# Changes to a minibinder against a Streptomyces STAS domain-containing protein

The target was a STAS domain-containing protein from Streptomyces.

Target sequence: MVPSGGHSYEHVSDHVTVVTVVGELDVYTAPNLRELLVELITHGRVYLVLDMTAVDYVDSTGFGVVVGGLKRIRVHDGGMALVVPQERIAKVFRITGLTKVFPIFDTADPAVEFLGREASGVHG

Starting binder sequence: MFELLEKVLEVLKAVEDGEIDAYEAVRELIEVAIEFGDDEDAEDLFTILFEIAEYMAKNDEGKTEYLLKKMKKFVKKFYGYDKKIQ

Predicted complex (target, then binder):
Amino acid sequence: MVPSGGHSYEHVSDHVTVVTVVGELDVYTAPNLRELLVELITHGRVYLVLDMTAVDYVDSTGFGVVVGGLKRIRVHDGGMALVVPQERIAKVFRITGLTKVFPIFDTADPAVEFLGREASGVHG
Amino acid sequence: MFELLEKVLEVLKAVEDGEIDAYEAVRELIEVAIEFGDDEDAEDLFTILFEIAEYMAKNDEGKTEYLLKKMKKFVKKFYGYDKKIQ
């Protein structure tokens, strides 16, 4: 049975991958996201935009997977950016202080551009 | 494990003594989880800290009480290690 609310990814450049999460990010769907992030990172995709625009709900397990992904990416000298236009969700990230560790955007295009510059290093 | 728990207890002590507020405590505990947590312990701590942050985002009152309640349950999960805390 496929859980409601899915996620997908698209390699939008040589370095940047956009991961799209839809619906609920909770105890039931977070493990699938964790597995996807691990697979991407293990295969060298270490510049990830996590697009949460279409997320209706995030519980603490979902938040934990996002940060776990960030921690793993940092071990590989990569970068993560979030797309979180929902103030309700963004406020939680601000309370934790994690906005100092990775940027949060309202739309995907600037997040992709940001990570593209990070991955290039020379062409910024 | 012991280093993570020691750091967590230091932050909780500071909260109980009124040295830092709930917001400062959450941010410090996030840093502890990043620096000292292994995969399992860090994920557990992040989960609890986000529960606390969600509570704080929705409630004007009871932030410190809620934080202490949730974190003390986290500490209890280290039963063997609790006995070394005076």

All structures and changes in binding described here were predicted by computation, and none was measured.

## F to Y at position 46 and T to A at position 47

This mutant came out about level with the starting design in the prediction. In binder helix 3, Y46 kept the contact with target V67 and added F63 and G64, while the smaller A47 only grazed target S60. Binder F50 also lost part of its hydrophobic contact, so gains and losses may have cancelled. The starting sequence remained the working design.

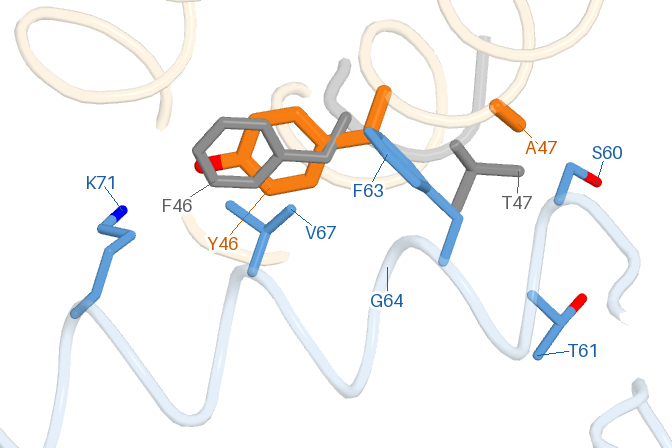
F to Y at 46 and T to A at 47 near target S60, F63, G64 and V67, with old side chains gray, new ones orange and target residues blue. These views use one predicted model apiece and draw its polar contacts as dashes; a bond that most other predictions lack is treated as absent in the text.

## Y to R at position 23 and V to Q at position 26

The pair came out far behind in the prediction, with no reliable placement on the target. In binder helix 2, Y23 had rested against target I95 and V26 against T96. Charged and polar replacements probably suited these nonpolar contacts poorly.

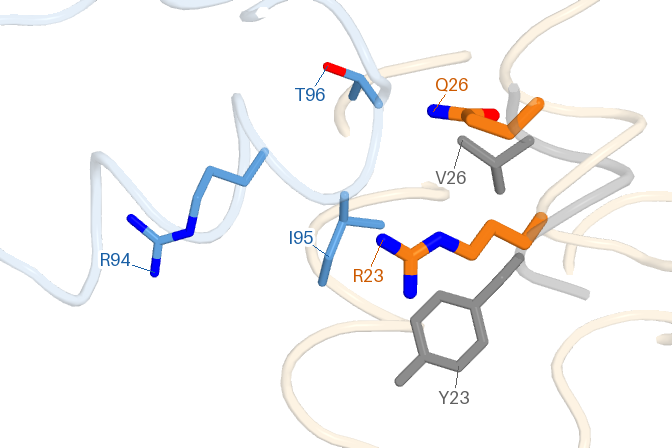
Y to R at 23 and V to Q at 26, with target R94, I95 and T96.

## I to P at position 34 and A to I at position 57

The prediction put this mutant far behind and gave no dependable complex. Binder I34 had only brushed target K71 and L98, but proline could have distorted helix 2. Binder A57, in helix 3, had touched target K91 and formed a backbone hydrogen bond to it, and a branched side chain may have crowded that approach.

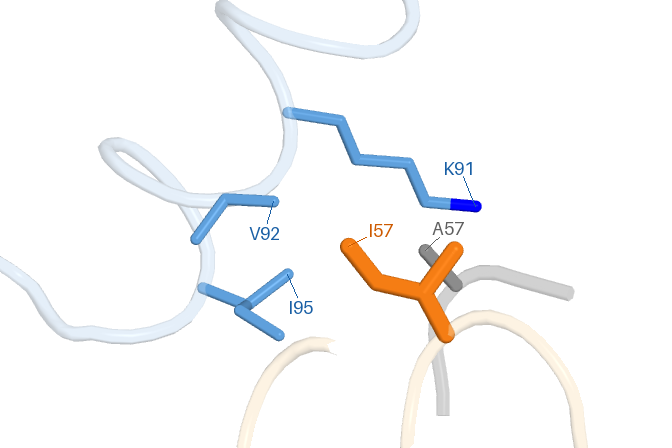
A to I at 57, with target K91, V92 and I95.

## D to W at position 38 and F to Q at position 50

These changes came out far behind in the prediction, leaving the binding arrangement uncertain. Binder loop residue D38 had scarcely met target K71. Binder F50, in helix 3, had lain against target S60, F63, V67, V92, F93, T96 and L98. Putting a polar amide in that largely hydrophobic patch was the likelier cause.

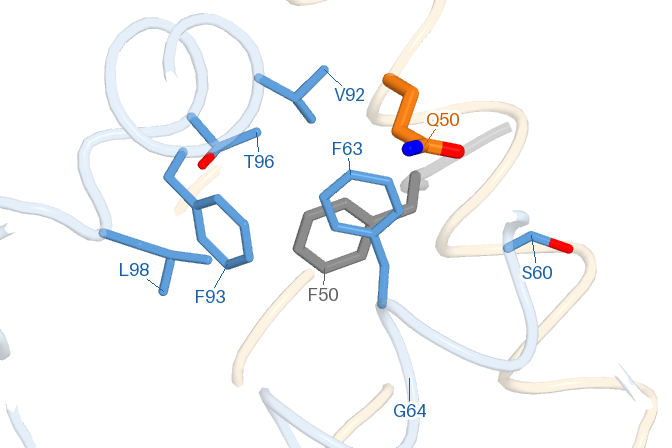
F to Q at 50, with target F63, V92, F93, T96 and L98.

## I to Q at position 30 and E to K at position 54

This mutant finished far behind in the prediction and could not be docked convincingly. Binder I30, in helix 2, had covered target T96 and L98, which glutamine would probably do poorly. Binder E54, in helix 3, had lightly touched target V58, D59 and V92, and its charge reversal may also have mattered.

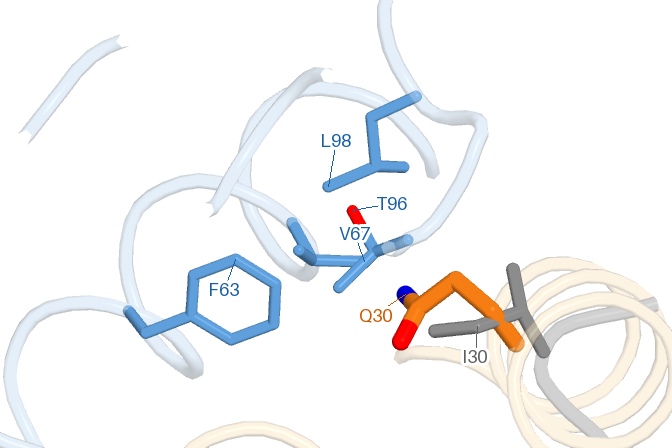
I to Q at 30, with target F63, V67, T96 and L98.

## Y to W at position 23 and E to P at position 43

The prediction came out roughly even, and the working design stayed. Binder W23 met target I95 as tyrosine had, suggesting room for a larger ring. Position 43, in binder helix 3, made no lasting target contact with either side chain. Elsewhere, binder I34 gained target V67 and R74, while binder V26 lost T96.

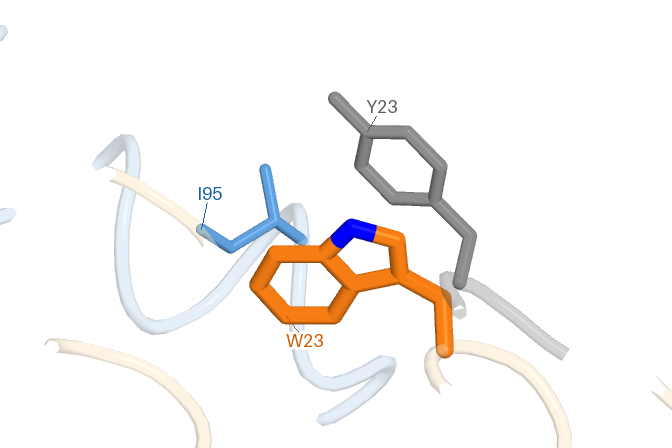
Y to W at 23, with target I95.

## A to E at position 42 and F to L at position 50

Here the mutant came out far behind in the prediction, without a trustworthy complex. Binder A42, in helix 3, had made only slight contact with target K71. Leucine kept binder position 50 hydrophobic but may have been too small to span the patch from target F63 to L98. The new charge at 42 could also have been responsible.

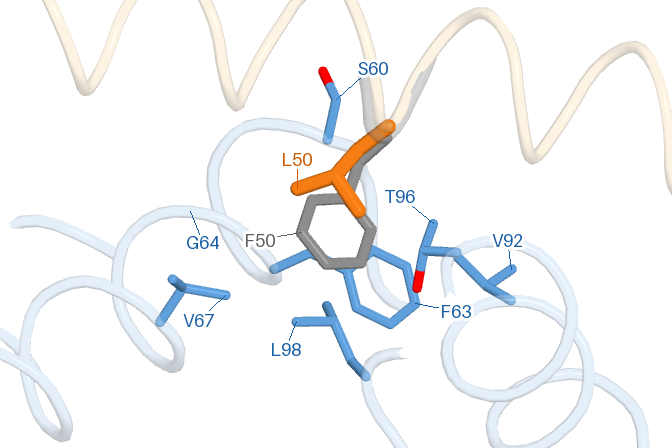
F to L at 50, with target F63, V67, V92, T96 and L98.

## R to M at position 27 and E to H at position 43

The pair fell far behind in the prediction, and its position on the target was unresolved. Binder R27, in helix 2, had lain against target G97, while binder E43 had no stable partner. Both changes removed a charge, but these sparse contacts did not explain the loss.

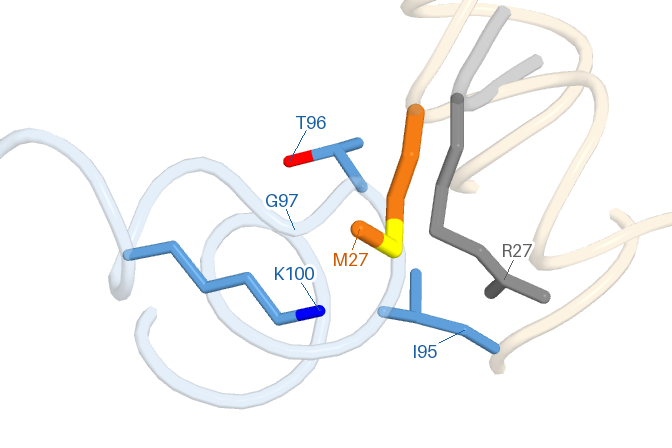
R to M at 27, with target I95, T96, G97 and K100.

## E to S at position 43 and A to Q at position 53

This mutant came out far behind in the prediction, with no credible binding arrangement. Binder E43 had no contact to lose, whereas A53, in helix 3, had sat against target I95. A longer, polar side chain may not have fitted there.

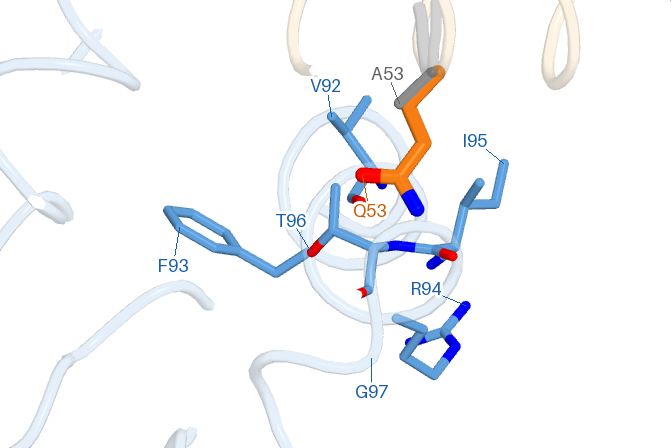
A to Q at 53, laid onto the working design's pose, with target V92, I95 and T96.

## D to Y at position 39 and E to L at position 54

Together these came out ahead in the prediction and were carried into the working design. Both lay in binder helix 3. D39 had made no consistent contact, but Y39 lay against target K71, R72 and V75. L54 settled against target S60 and V92, where E54 had made only glancing contacts.

A ring can lie along the aliphatic stems of lysine and arginine, and leucine suits a valine neighbor, so either change could have helped. Binder A33 and I34 also gained backbone hydrogen bonds to target K71, although binder A53 and M56 lost target I95.

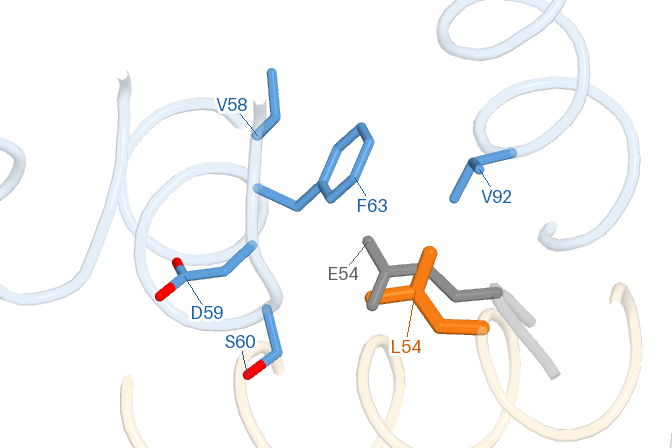
E to L at 54, with target D59, S60, F63 and V92.

## Y to F at position 23 and E to K at position 35

The mutant came out behind the new working design in the prediction. In binder helix 2, F23 did not hold the contact with target I95, and V26 lost target T96. Binder position 35 only skimmed target K71 before and after, but now brought a like charge near it. Either the lost contacts or repulsion could have contributed.

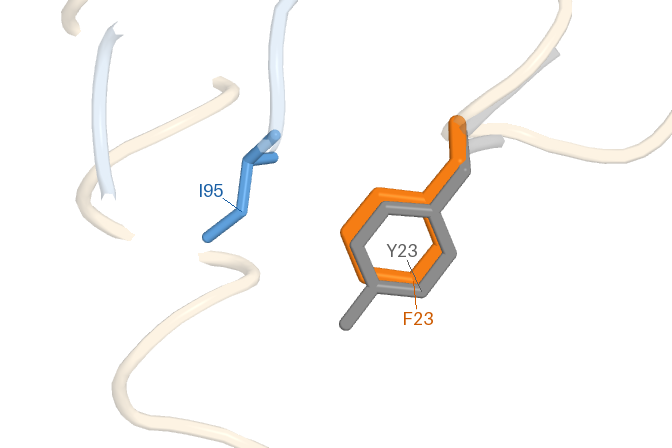
Y to F at 23, with target I95.

## E to Q at position 43 and L to Y at position 54

The prediction left this mutant far behind. In the working design, binder E43 now touched target V65 and formed a salt bridge with target R34, and neutral Q43 kept neither interaction. Binder Y54 retained target V92 but lost S60, perhaps because the ring fitted less well. Backbone hydrogen bonds from binder A33 and F36 to target K71 also disappeared.

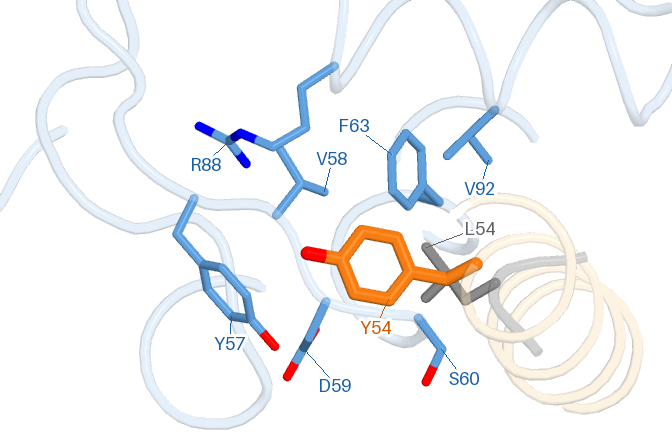
L to Y at 54, with target D59, S60, F63 and V92.

## I to L at position 34

This single change came out ahead in the prediction and joined the working design. In binder helix 2, I34 had touched target V67. L34 lay against target L70 and K71 instead, keeping the backbone hydrogen bond to K71. The two side chains are the same size, so the gain probably came from shape, with leucine branching farther from the backbone.

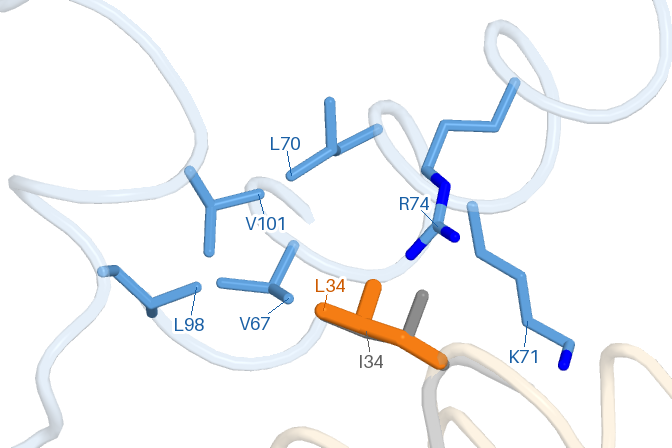
I to L at 34, with target V67, L70, K71 and L98.

## G to E at position 37 and E to H at position 43

These changes came out behind in the prediction. Binder loop residue E37 kept glycine's backbone hydrogen bond to target K71 and added contact with that lysine, but binder A33 and L34 lost their hydrogen bonds to it. Binder H43 gave up target V65 and the salt bridge to target R34, again suggesting that an acid was useful there.

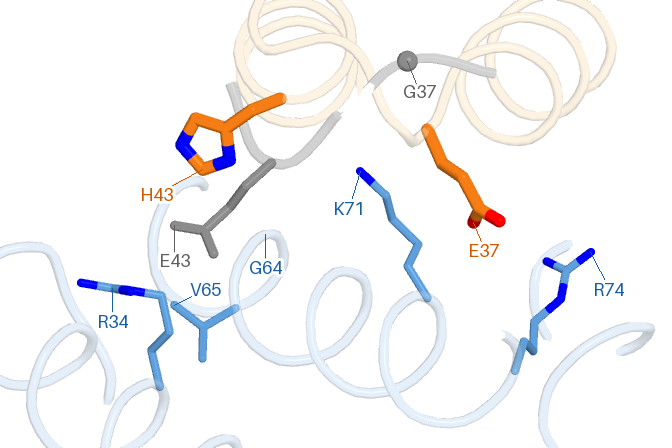
G to E at 37 and E to H at 43, with target R34, V65 and K71.

## A to G at position 33 and K to R at position 70

The pair came out ahead in the prediction and was kept. Binder G33, in helix 2, preserved the backbone hydrogen bond to target K71, and position 70, in helix 4, had no steady contact before or after. Elsewhere, binder E43 gained target G64, L54 gained D59 and M56 regained I95. The binder may have settled differently, but the changed residues' own contacts did not explain the gain.

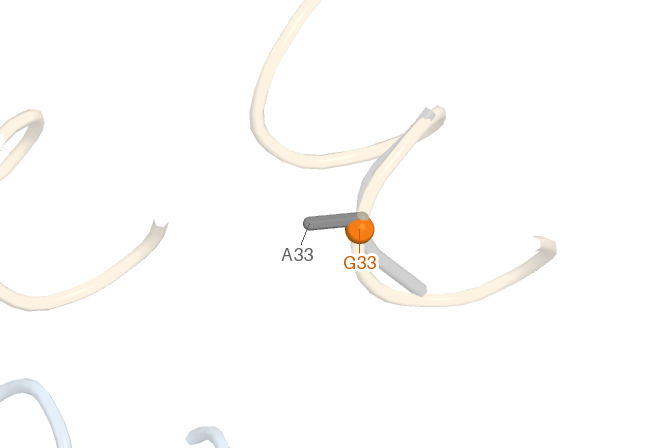
A to G at 33, with no target residue close enough to be drawn.

## R to Q at position 27 and Y to H at position 55

This mutant ended up behind in the prediction and was set aside. Binder Q27 kept arginine's contacts with target T96 and G97 and added a hydrogen bond to the backbone of I95. Position 55, in binder helix 3, made no persistent contact either way. However, binder L54 lost target D59 and F63, and M56 lost I95, which may have outweighed the new bond.

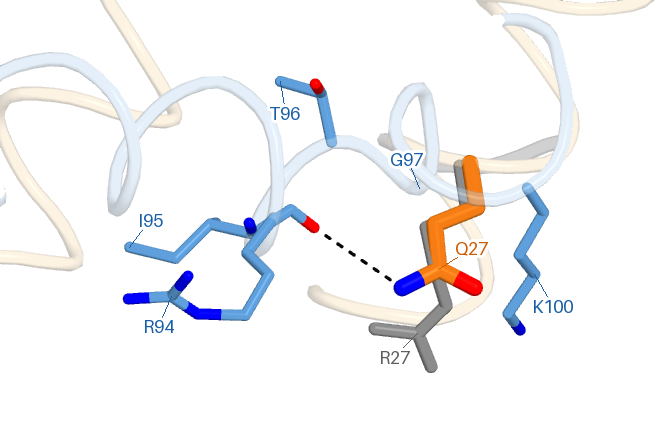
R to Q at 27, with target I95, T96 and G97.

## The resulting design and what the predictions favored

The best design combined A to G at position 33, I to L at position 34, D to Y at position 39, E to L at position 54 and K to R at position 70. It came out far ahead of the start in the prediction, with a confidently modelled interface.

Final binder sequence: MFELLEKVLEVLKAVEDGEIDAYEAVRELIEVGLEFGDYEDAEDLFTILFEIALYMAKNDEGKTEYLLKRMKKFVKKFYGYDKKIQ

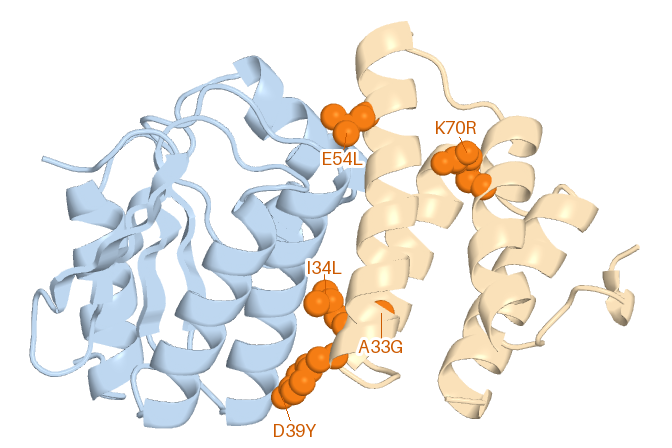
The whole final complex, with the target pale blue, the binder pale orange and side chains that differ from the start as orange spheres.

The predictions favored hydrophobic cover for target F63, V67, V92, T96 and L98, supplied by binder F50 together with I30, F46 and L54. Near target I95 and T96, they favored tyrosine or tryptophan at binder position 23, valine at 26 and a small residue at 53.

Around target K71, they favored backbone hydrogen bonds from binder positions 33, 34, 36 and 37, with leucine at 34 reaching target L70 and tyrosine at 39 reaching R72 and V75. Binder acids at 43 and 60 paired with target R34 and K91.

The predictions argued against polar replacements at binder positions 23, 26, 30, 50 and 53, a smaller residue at 50, proline at 34, added bulk at 54 or 57, and removing the acid at 43 once its salt bridge had formed. These cautions were inferences from paired changes, since only I to L at position 34 was tested alone.